The target is a DUF596 domain-containing protein from Comamonadaceae.

Target sequence: MIEKMLSDAEYEMVTYYGGGRSLYALWDSWENSESQSFETRRDTFVWILERLLREGRIKLHKNGVFWNSPIDEQIETFRNGFPISERDADERCTKPGAEPAYEGVGMNVWWFLDICPAGVAWREVDGSYAIAD

Starting nanobody, numbered sequentially along the chain: QVQLQESGGGLVQAGGSLRLSCAASGTTFRIIYMGWYRQAPGKEREFVATINKRGKIKYADSVKGRFTISRDNAKNTVYLQMNSLKPEDTAVYYCAVLALGRRLEPYWGQGTQVTVSS

The predicted pose of the binder on its target:
Amino acid sequence: MIEKMLSDAEYEMVTYYGGGRSLYALWDSWENSESQSFETRRDTFVWILERLLREGRIKLHKNGVFWNSPIDEQIETFRNGFPISERDADERCTKPGAEPAYEGVGMNVWWFLDICPAGVAWREVDGSYAIAD
Amino acid sequence: QVQLQESGGGLVQAGGSLRLSCAASGTTFRIIYMGWYRQAPGKEREFVATINKRGKIKYADSVKGRFTISRDNAKNTVYLQMNSLKPEDTAVYYCAVLALGRRLEPYWGQGTQVTVSS
Repeated sequence: MIEKMLSDAEYEMVTYYGGGRSLYALWDSWENSESQSFETRRDTFVWILERLLREGRIKLHKNGVFWNSPIDEQIETFRNGFPISERDADERCTKPGAEPAYEGVGMNVWWFLDICPAGVAWREVDGSYAIAD
Repeated sequence: QVQLQESGGGLVQAGGSLRLSCAASGTTFRIIYMGWYRQAPGKEREFVATINKRGKIKYADSVKGRFTISRDNAKNTVYLQMNSLKPEDTAVYYCAVLALGRRLEPYWGQGTQVTVSS
């Protein structure tokens, strides 16, 4: 998926805010998206991840093990795992042993904290990747 | 690091009202959710109400229509207006926030006692 979702200026603003932080920070960072549908916001988020991966600015990891599959496969895994709506996110959440403070939050936050298939690592000046989550 | 200070608890007769406040301090964090939780003696801590940074609110069924949560983003303060209090509302009330620094993390207050006499 290479269809442009943000202008270059919008992309740089979002990634400046979210840079060095967990994936939730990227999800949270697009203030101009407050009236967008959940679906548009999800598609924009996945587009941002793909661009960051192709630019070499991030790597995805599971428990500190970096994903090495082709970027298209990584993005497909993310897209297939992402809730398709706020209702879907709400219906998938489970809370066994969960932190009590998460009880009252939206399920798309819960997805990032519990179900999300990967965390993120950001490229440092020296070329290494630092895990942000 | 976020620090939370609750206030406004006390003893009140059934049918009465109390207003709880919780001020969050900490210089570099965006506070995404603020909320109230309670724990009665011998019971699990339970959700009461939350409000996010955009004003979206959730309530536990047991308090709907009686409790009102509100938030002052300029002061990083959350409030819980508790009306029509019942003895069953007796608990330690905890403020909690989810704050985004590098990642989203929970922070808890020390709690404030609410006692509702019959």

All the structures and outcomes below are computed, and none has been checked by experiment.

## Round 1: position 54

R54Y is predicted to destabilize the complex severely. In the starting design, Arg54 of CDR2 lies against the target's Glu34, whereas the tyrosine variant has no reliable docked pose. A rigid, uncharged ring may suit this acidic spot less well than a flexible, positive side chain. The starting design remains the current lead.

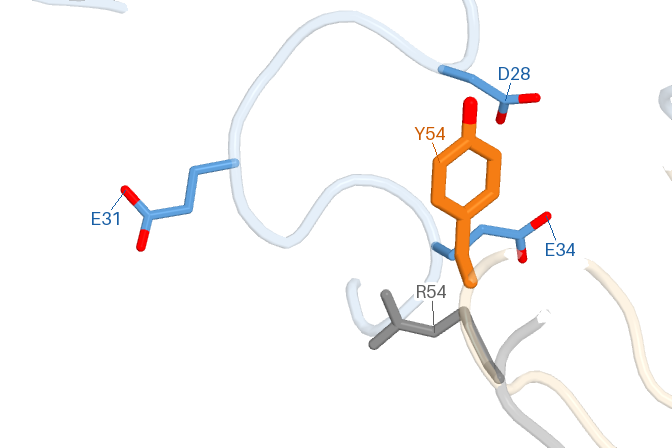
R54Y near target Asp28, Glu31 and Glu34, with the old side chain gray, the new one orange and target residues blue. Only one of the repeated predictions is pictured each time, with dashes for its possible hydrogen bonds; only those that persist from model to model count as bonds in the text.

## Round 2: positions 30 and 33

With R30S/Y33G, the modelled interaction gets much weaker. Both positions are in CDR1: Arg30 packs and hydrogen-bonds with target Tyr17, while Tyr33 rests on target Val105 and Val109 and hydrogen-bonds to the Gly106 backbone. Serine is far shorter than arginine and glycine has no side chain, so either loss could explain why the variant finds no convincing placement.

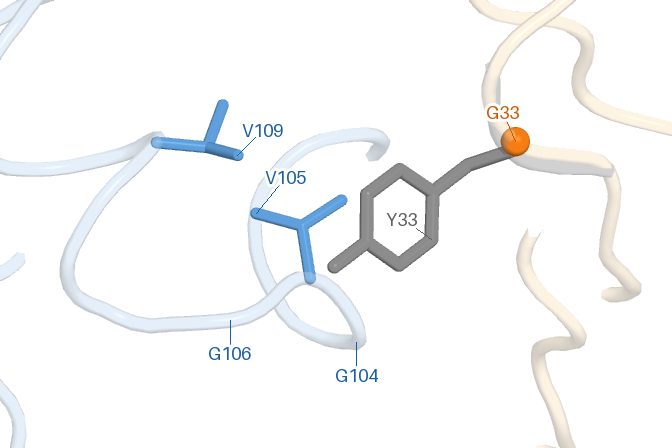
Y33G, overlaid on the earlier design's pose, near target Val105, Gly106 and Val109.

## Round 3: positions 32 and 33

I32V/Y33S is predicted to diminish binding sharply, and the pose becomes uncertain. Valine trims just a methyl group from Ile32, which touches target Tyr24. Serine keeps a hydroxyl at position 33 but lacks the ring that covers the target's two valines. That is the more drastic change, although the pair does not separate their effects.

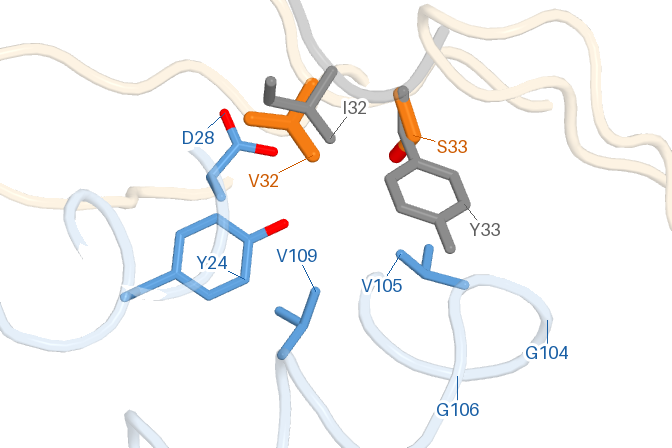
I32V/Y33S with target Tyr24, Val105, Gly106 and Val109.

## Round 4: positions 54 and 106

R54G/P106F leaves predicted binding essentially unchanged, so the current lead stays. Gly54 gives up the contact with target Glu34. In CDR3, Pro106 touched target Glu99, whereas phenylalanine reaches Ala101, Tyr102, Val105 and Leu113. The binder's Leu104 also gains target Leu113, while its Trp108 loses a hydrogen bond to Glu99 and packing against Pro100.

The new hydrophobic contacts may offset the losses. Evidently the complex can form without Arg54, which hints that tyrosine's shape contributed in round 1.

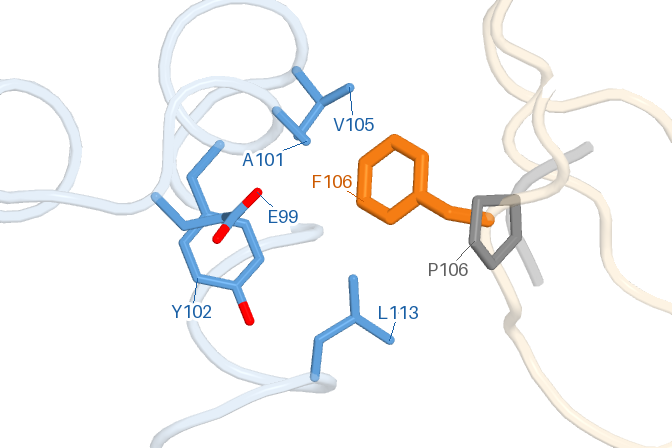
P106F among target Glu99, Ala101, Tyr102, Val105 and Leu113.

## Round 5: positions 50 and 106

The modelled interaction becomes far weaker with T50I/P106E, and no dependable pose emerges. Thr50 in CDR2 sits against target Gly104 and hydrogen-bonds to its backbone, which an isoleucine side chain cannot do. Glutamate at 106 would meanwhile bring a negative charge close to target Glu99. Either is a plausible cause.

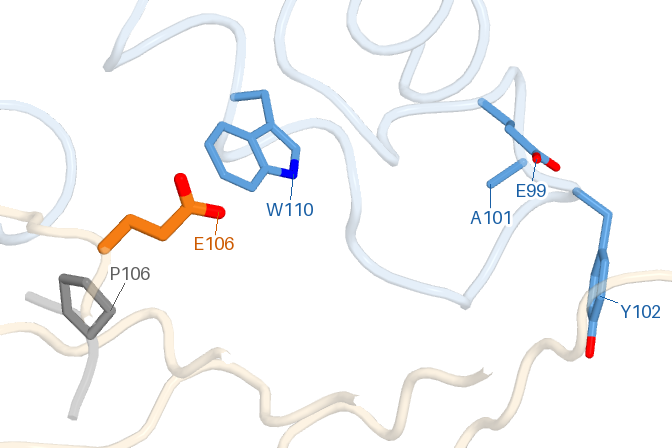
P106E beside target Glu99, Ala101 and Tyr102.

## Round 6: position 33

Y33N on its own is predicted to destabilize the complex greatly. Asparagine can form hydrogen bonds, but it is short and polar, a poor substitute for a ring lying over target Val105 and Val109. The variant cannot be docked with confidence, which suggests that the binder depends on the packing and reach of Tyr33.

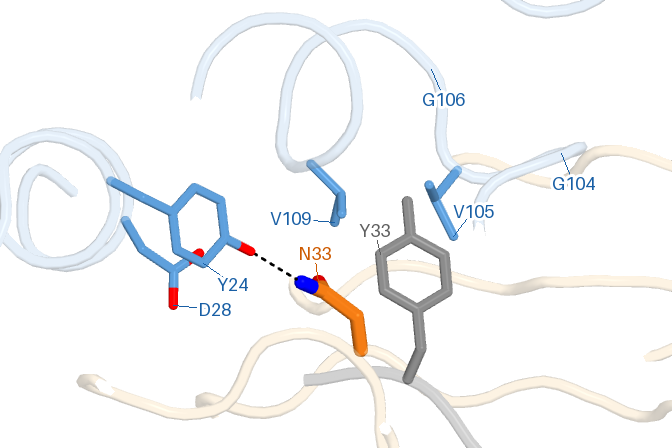
Y33N facing target Gly104, Val105, Gly106 and Val109.

## Round 7: positions 30 and 54

R30S/R54Y brings a steep fall in predicted binding. It removes the arginines that meet target Tyr17 and Glu34, and the binder's placement is left unresolved. Since R54Y does comparable damage alone, this says little about serine at position 30.

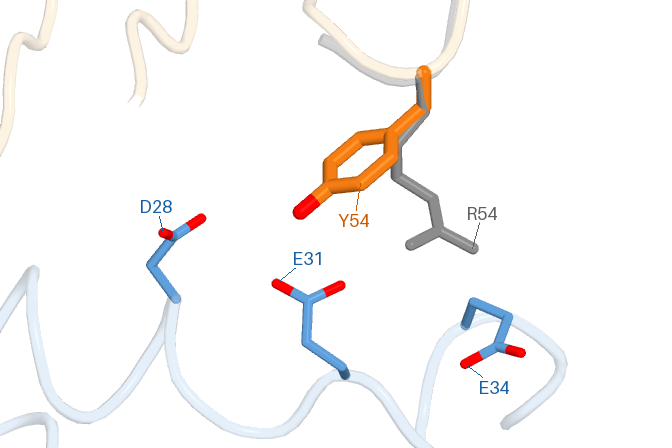
R54Y, superimposed on the earlier design's pose, near target Asp28, Glu31 and Glu34.

## Round 8: positions 33 and 102

For Y33I/R102H, the modelled interaction is much weaker, with no trustworthy pose. Isoleucine is hydrophobic enough for the target's valines but lacks tyrosine's flat face and hydroxyl. Arg102 in CDR3 forms a backbone-to-backbone hydrogen bond with target Ser22, which histidine could in principle keep. Suspicion therefore leans toward position 33, without clearing the histidine.

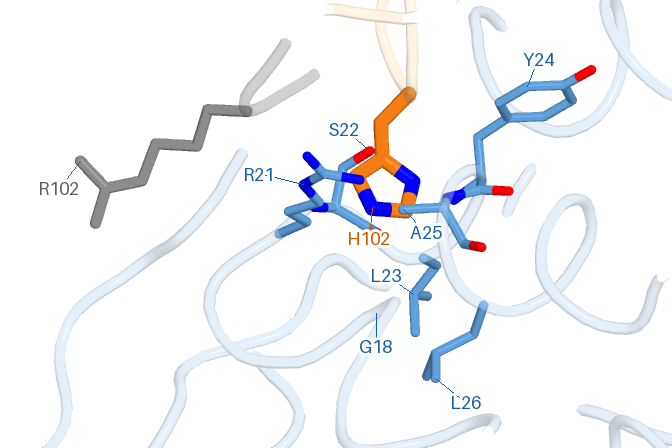
R102H, laid onto the earlier design's pose, by target Arg21, Ser22 and Tyr24.

## Round 9: positions 54 and 98

R54Y/L98E is predicted to diminish binding heavily and yields no settled pose. Leu98 in CDR3 packs against target Tyr102 and Val105, where a carboxylate would probably be costly to bury. However, the tyrosine that displaces Arg54 from target Glu34 could account for the result by itself.

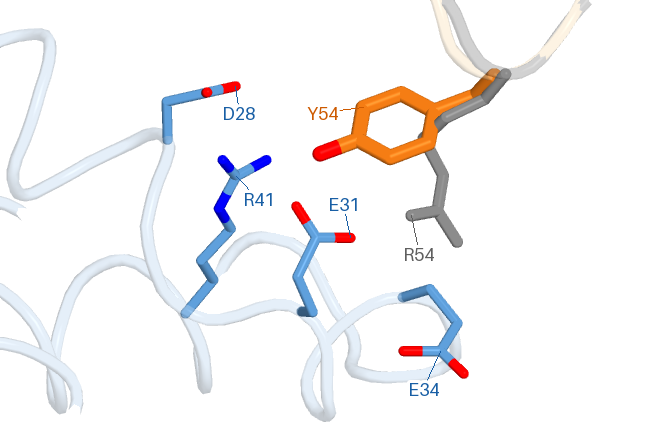
R54Y, placed on the earlier design's pose, with target Asp28, Glu34 and Arg41.

## Round 10: positions 102 and 103

A large predicted destabilization follows R102Q/R103G, and the docking becomes unreliable. The binder's Arg102 holds target Ser22 through its backbone, and Arg103 only grazes Ser22 and Asp133, so side-chain contacts offer little explanation. Glycine might loosen CDR3, or losing both positive charges might reduce attraction to the acidic target.

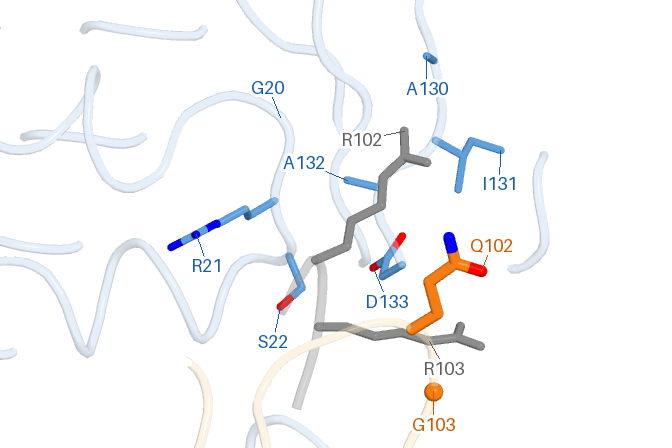
R102Q/R103G, overlaid on the earlier design's pose, near target Ser22, Ala132 and Asp133.

## Round 11: positions 33 and 54

Y33M/R54Y makes the modelled interaction far weaker, leaving no credible pose. Methionine could offer target Val105 and Val109 a nonpolar surface, but it cannot reproduce the Tyr33 hydrogen bond to Gly106. With R54Y again removing the arginine beside target Glu34, methionine's own effect cannot be read.

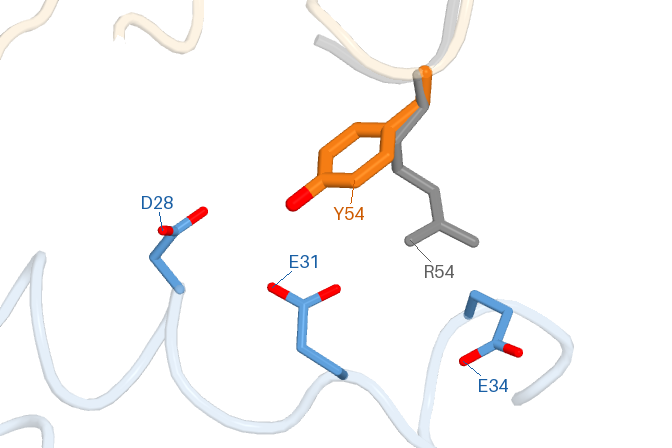
R54Y, superimposed on the earlier design's pose, beside target Asp28, Glu31 and Glu34.

## Round 12: positions 101 and 104

G101N/L104K is predicted to destabilize the complex drastically, and its geometry is undetermined. In CDR3, Gly101 makes a backbone hydrogen bond to target Arg21, and Leu104 nestles against Tyr24 and Val109 on the target's helices. Asparagine may crowd the close backbone approach, while lysine would put a charge on a hydrophobic patch.

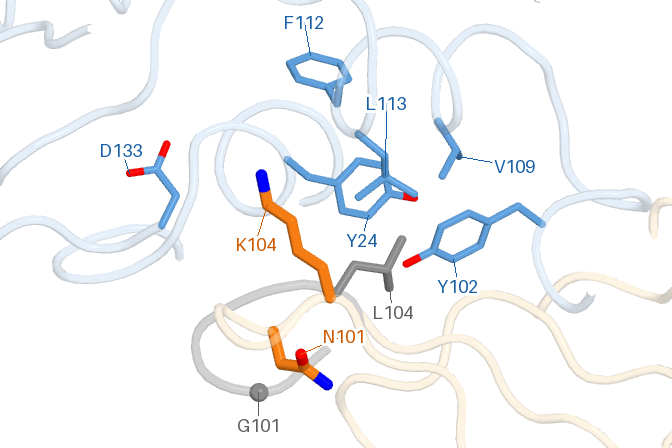
G101N/L104K, laid onto the earlier design's pose, with target Tyr24, Val109, Phe112 and Leu113.

## Round 13: positions 32 and 106

I32V/P106L is predicted to boost binding, and this variant becomes the current lead. Val32 keeps the contact with target Tyr24, while Leu106 retains Glu99 and adds Ala101. As in round 4, the binder's Leu104 picks up target Leu113, and Trp108 loses its Glu99 hydrogen bond and Pro100 packing.

Leucine may extend the nonpolar surface or let CDR3 settle differently, though neither replacement is tested alone. That valine is tolerated here points to Y33S as the likelier problem in round 3.

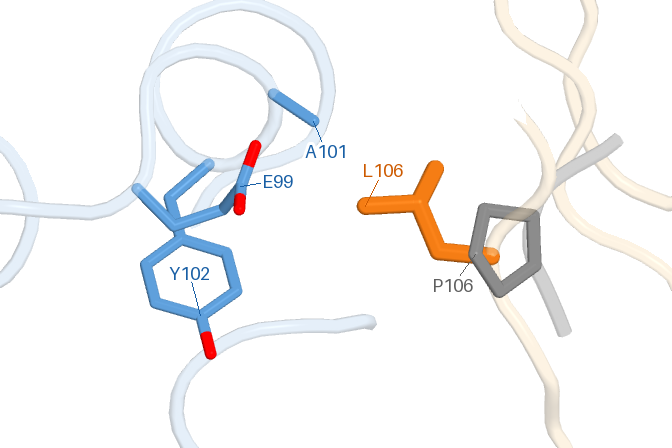
P106L next to target Glu99, Ala101 and Tyr102.

## Round 14: positions 102 and 104

Adding R102I/L104Y to the current lead weakens the modelled interaction greatly. In that lead, Arg102 keeps its backbone bond to target Ser22 and lies against Ala132, while Leu104 contacts target Tyr24 and Leu113. The variant has no well-defined pose. Tyrosine may be too large for the leucine's place, or the β-branched isoleucine may disturb the loop backbone.

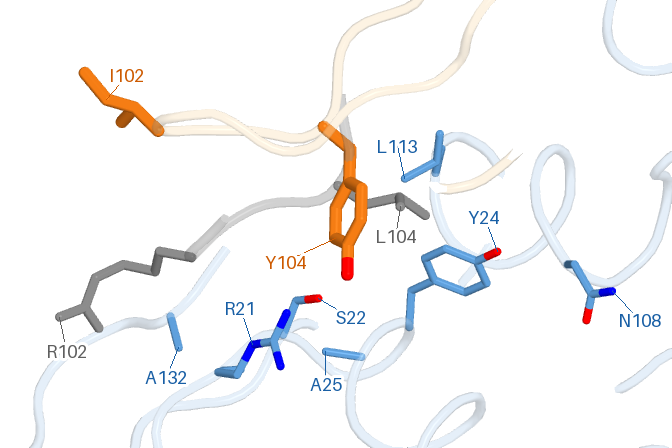
R102I/L104Y with target Ser22, Tyr24, Leu113 and Ala132.

## Round 15: positions 33 and 50

Predicted binding drops a long way with Y33W/T50P, and the binder cannot be placed reliably. In the current lead, Tyr33 packs against target Val105 and hydrogen-bonds to Asn108, while Thr50 still bonds to the Gly104 backbone. Tryptophan is bulkier and lacks the hydroxyl; proline removes threonine's hydrogen bond and could distort the binder's strand. The blame cannot be divided between them.

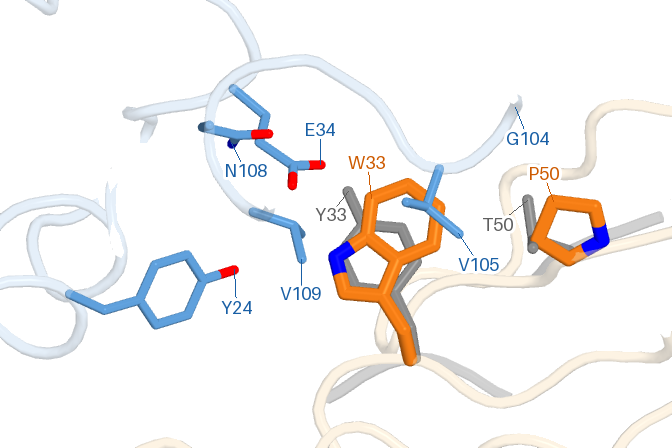
Y33W/T50P near target Gly104, Val105, Asn108 and Val109.

## Round 16: positions 30 and 103

With R30T/R103A, the modelled interaction gets stronger, and both replacements join the current lead. Arg30 hydrogen-bonded to target Tyr17 but also sat close to the like-charged Arg21, which Thr30 merely brushes. Position 103 stays peripheral, with arginine skimming target Ala132 and alanine skimming Ser22 and Asp133.

The binder's Gly101 regains its backbone hydrogen bond to Arg21. Relief of charge repulsion may let CDR3 close onto that target loop, although the credit belongs to the pair. Arg103 appears dispensable, so its loss alone is unlikely to explain round 10.

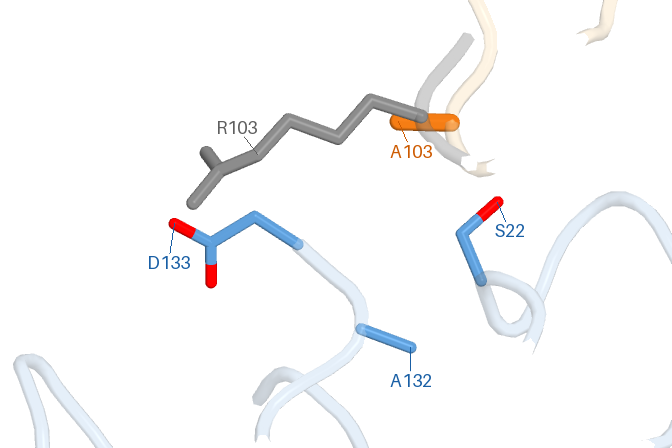
R103A beside target Ser22, Ala132 and Asp133.

## Round 17: position 98

L98V is predicted to stabilize the complex further and is carried forward. Leu98 touched target Val105 and Val109, and the shorter valine keeps only Val109. The binder's framework Trp108, however, recovers its hydrogen bond to target Glu99 and its packing against Glu99 and Pro100. A smaller hydrophobic side chain may let the framework seat more closely.

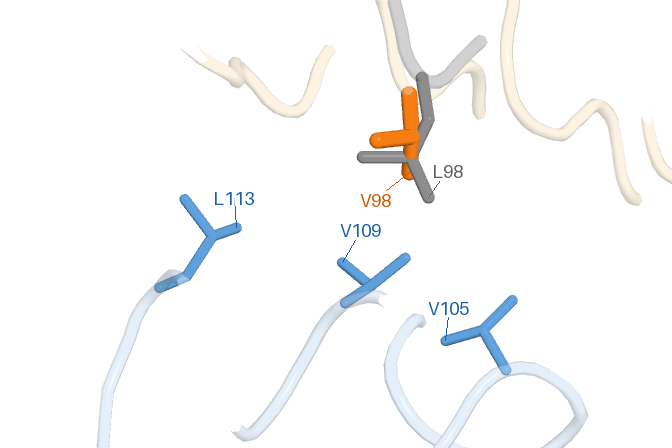
L98V with target Val105, Val109 and Leu113.

## The resulting design

The best design carries R30T/I32V/L98V/R103A/P106L. Its predicted binding is far stronger than that of the starting nanobody, and its modelled interface is moderately confident.

Final sequence: QVQLQESGGGLVQAGGSLRLSCAASGTTFTIVYMGWYRQAPGKEREFVATINKRGKIKYADSVKGRFTISRDNAKNTVYLQMNSLKPEDTAVYYCAVVALGRALELYWGQGTQVTVSS

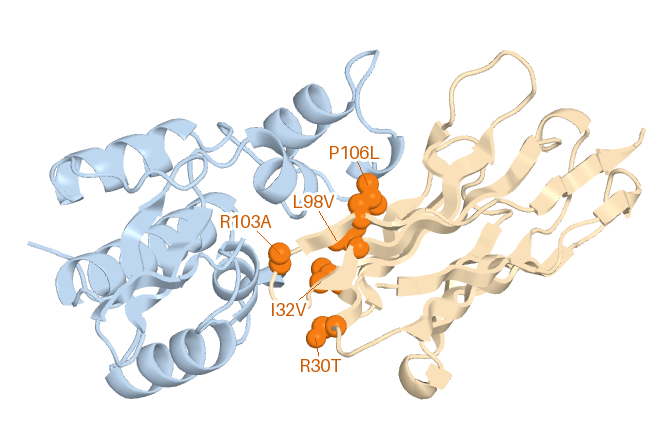
The whole final complex, with the target pale blue, the binder pale orange and side chains that differ from the start as orange spheres.

## What the target wants from a binder

The predictions favor aliphatic side chains of moderate size against target Tyr24, Val109 and Leu113, supplied by the binder's Val32, Val98, Leu100 and Leu104. Valine does better than leucine at 98, and leucine at 106 suits the edge formed by target Glu99 and Ala101. Tyrosine is favored at 33, where it covers target Val105 and Val109 and hydrogen-bonds to Asn108. Every variant that changes it fares much worse, though only asparagine is tested alone.

The target's stretch from Glu99 to Gly104 is held by the framework residues Tyr37, Phe47 and Trp108, together with the hydroxyl of Thr50. On the other side, the binder's Gly101 and Arg102 use their backbones to engage target Arg21 and Ser22, and the models favor leaving both in place. Positive side chains suit CDR2, where Lys53 and Arg54 form salt bridges to target Asp28, with Arg54 also reaching Glu34. Small neutral residues serve at binder positions 30 and 103.

The clearest things to avoid are tyrosine at 54 and a small polar residue at 33. More tentatively, because the evidence comes from paired replacements, the predictions disfavor positive charge near target Arg21, charged residues at binder positions 98, 104 and 106, an aromatic ring at 104, and loss of the Thr50 hydroxyl.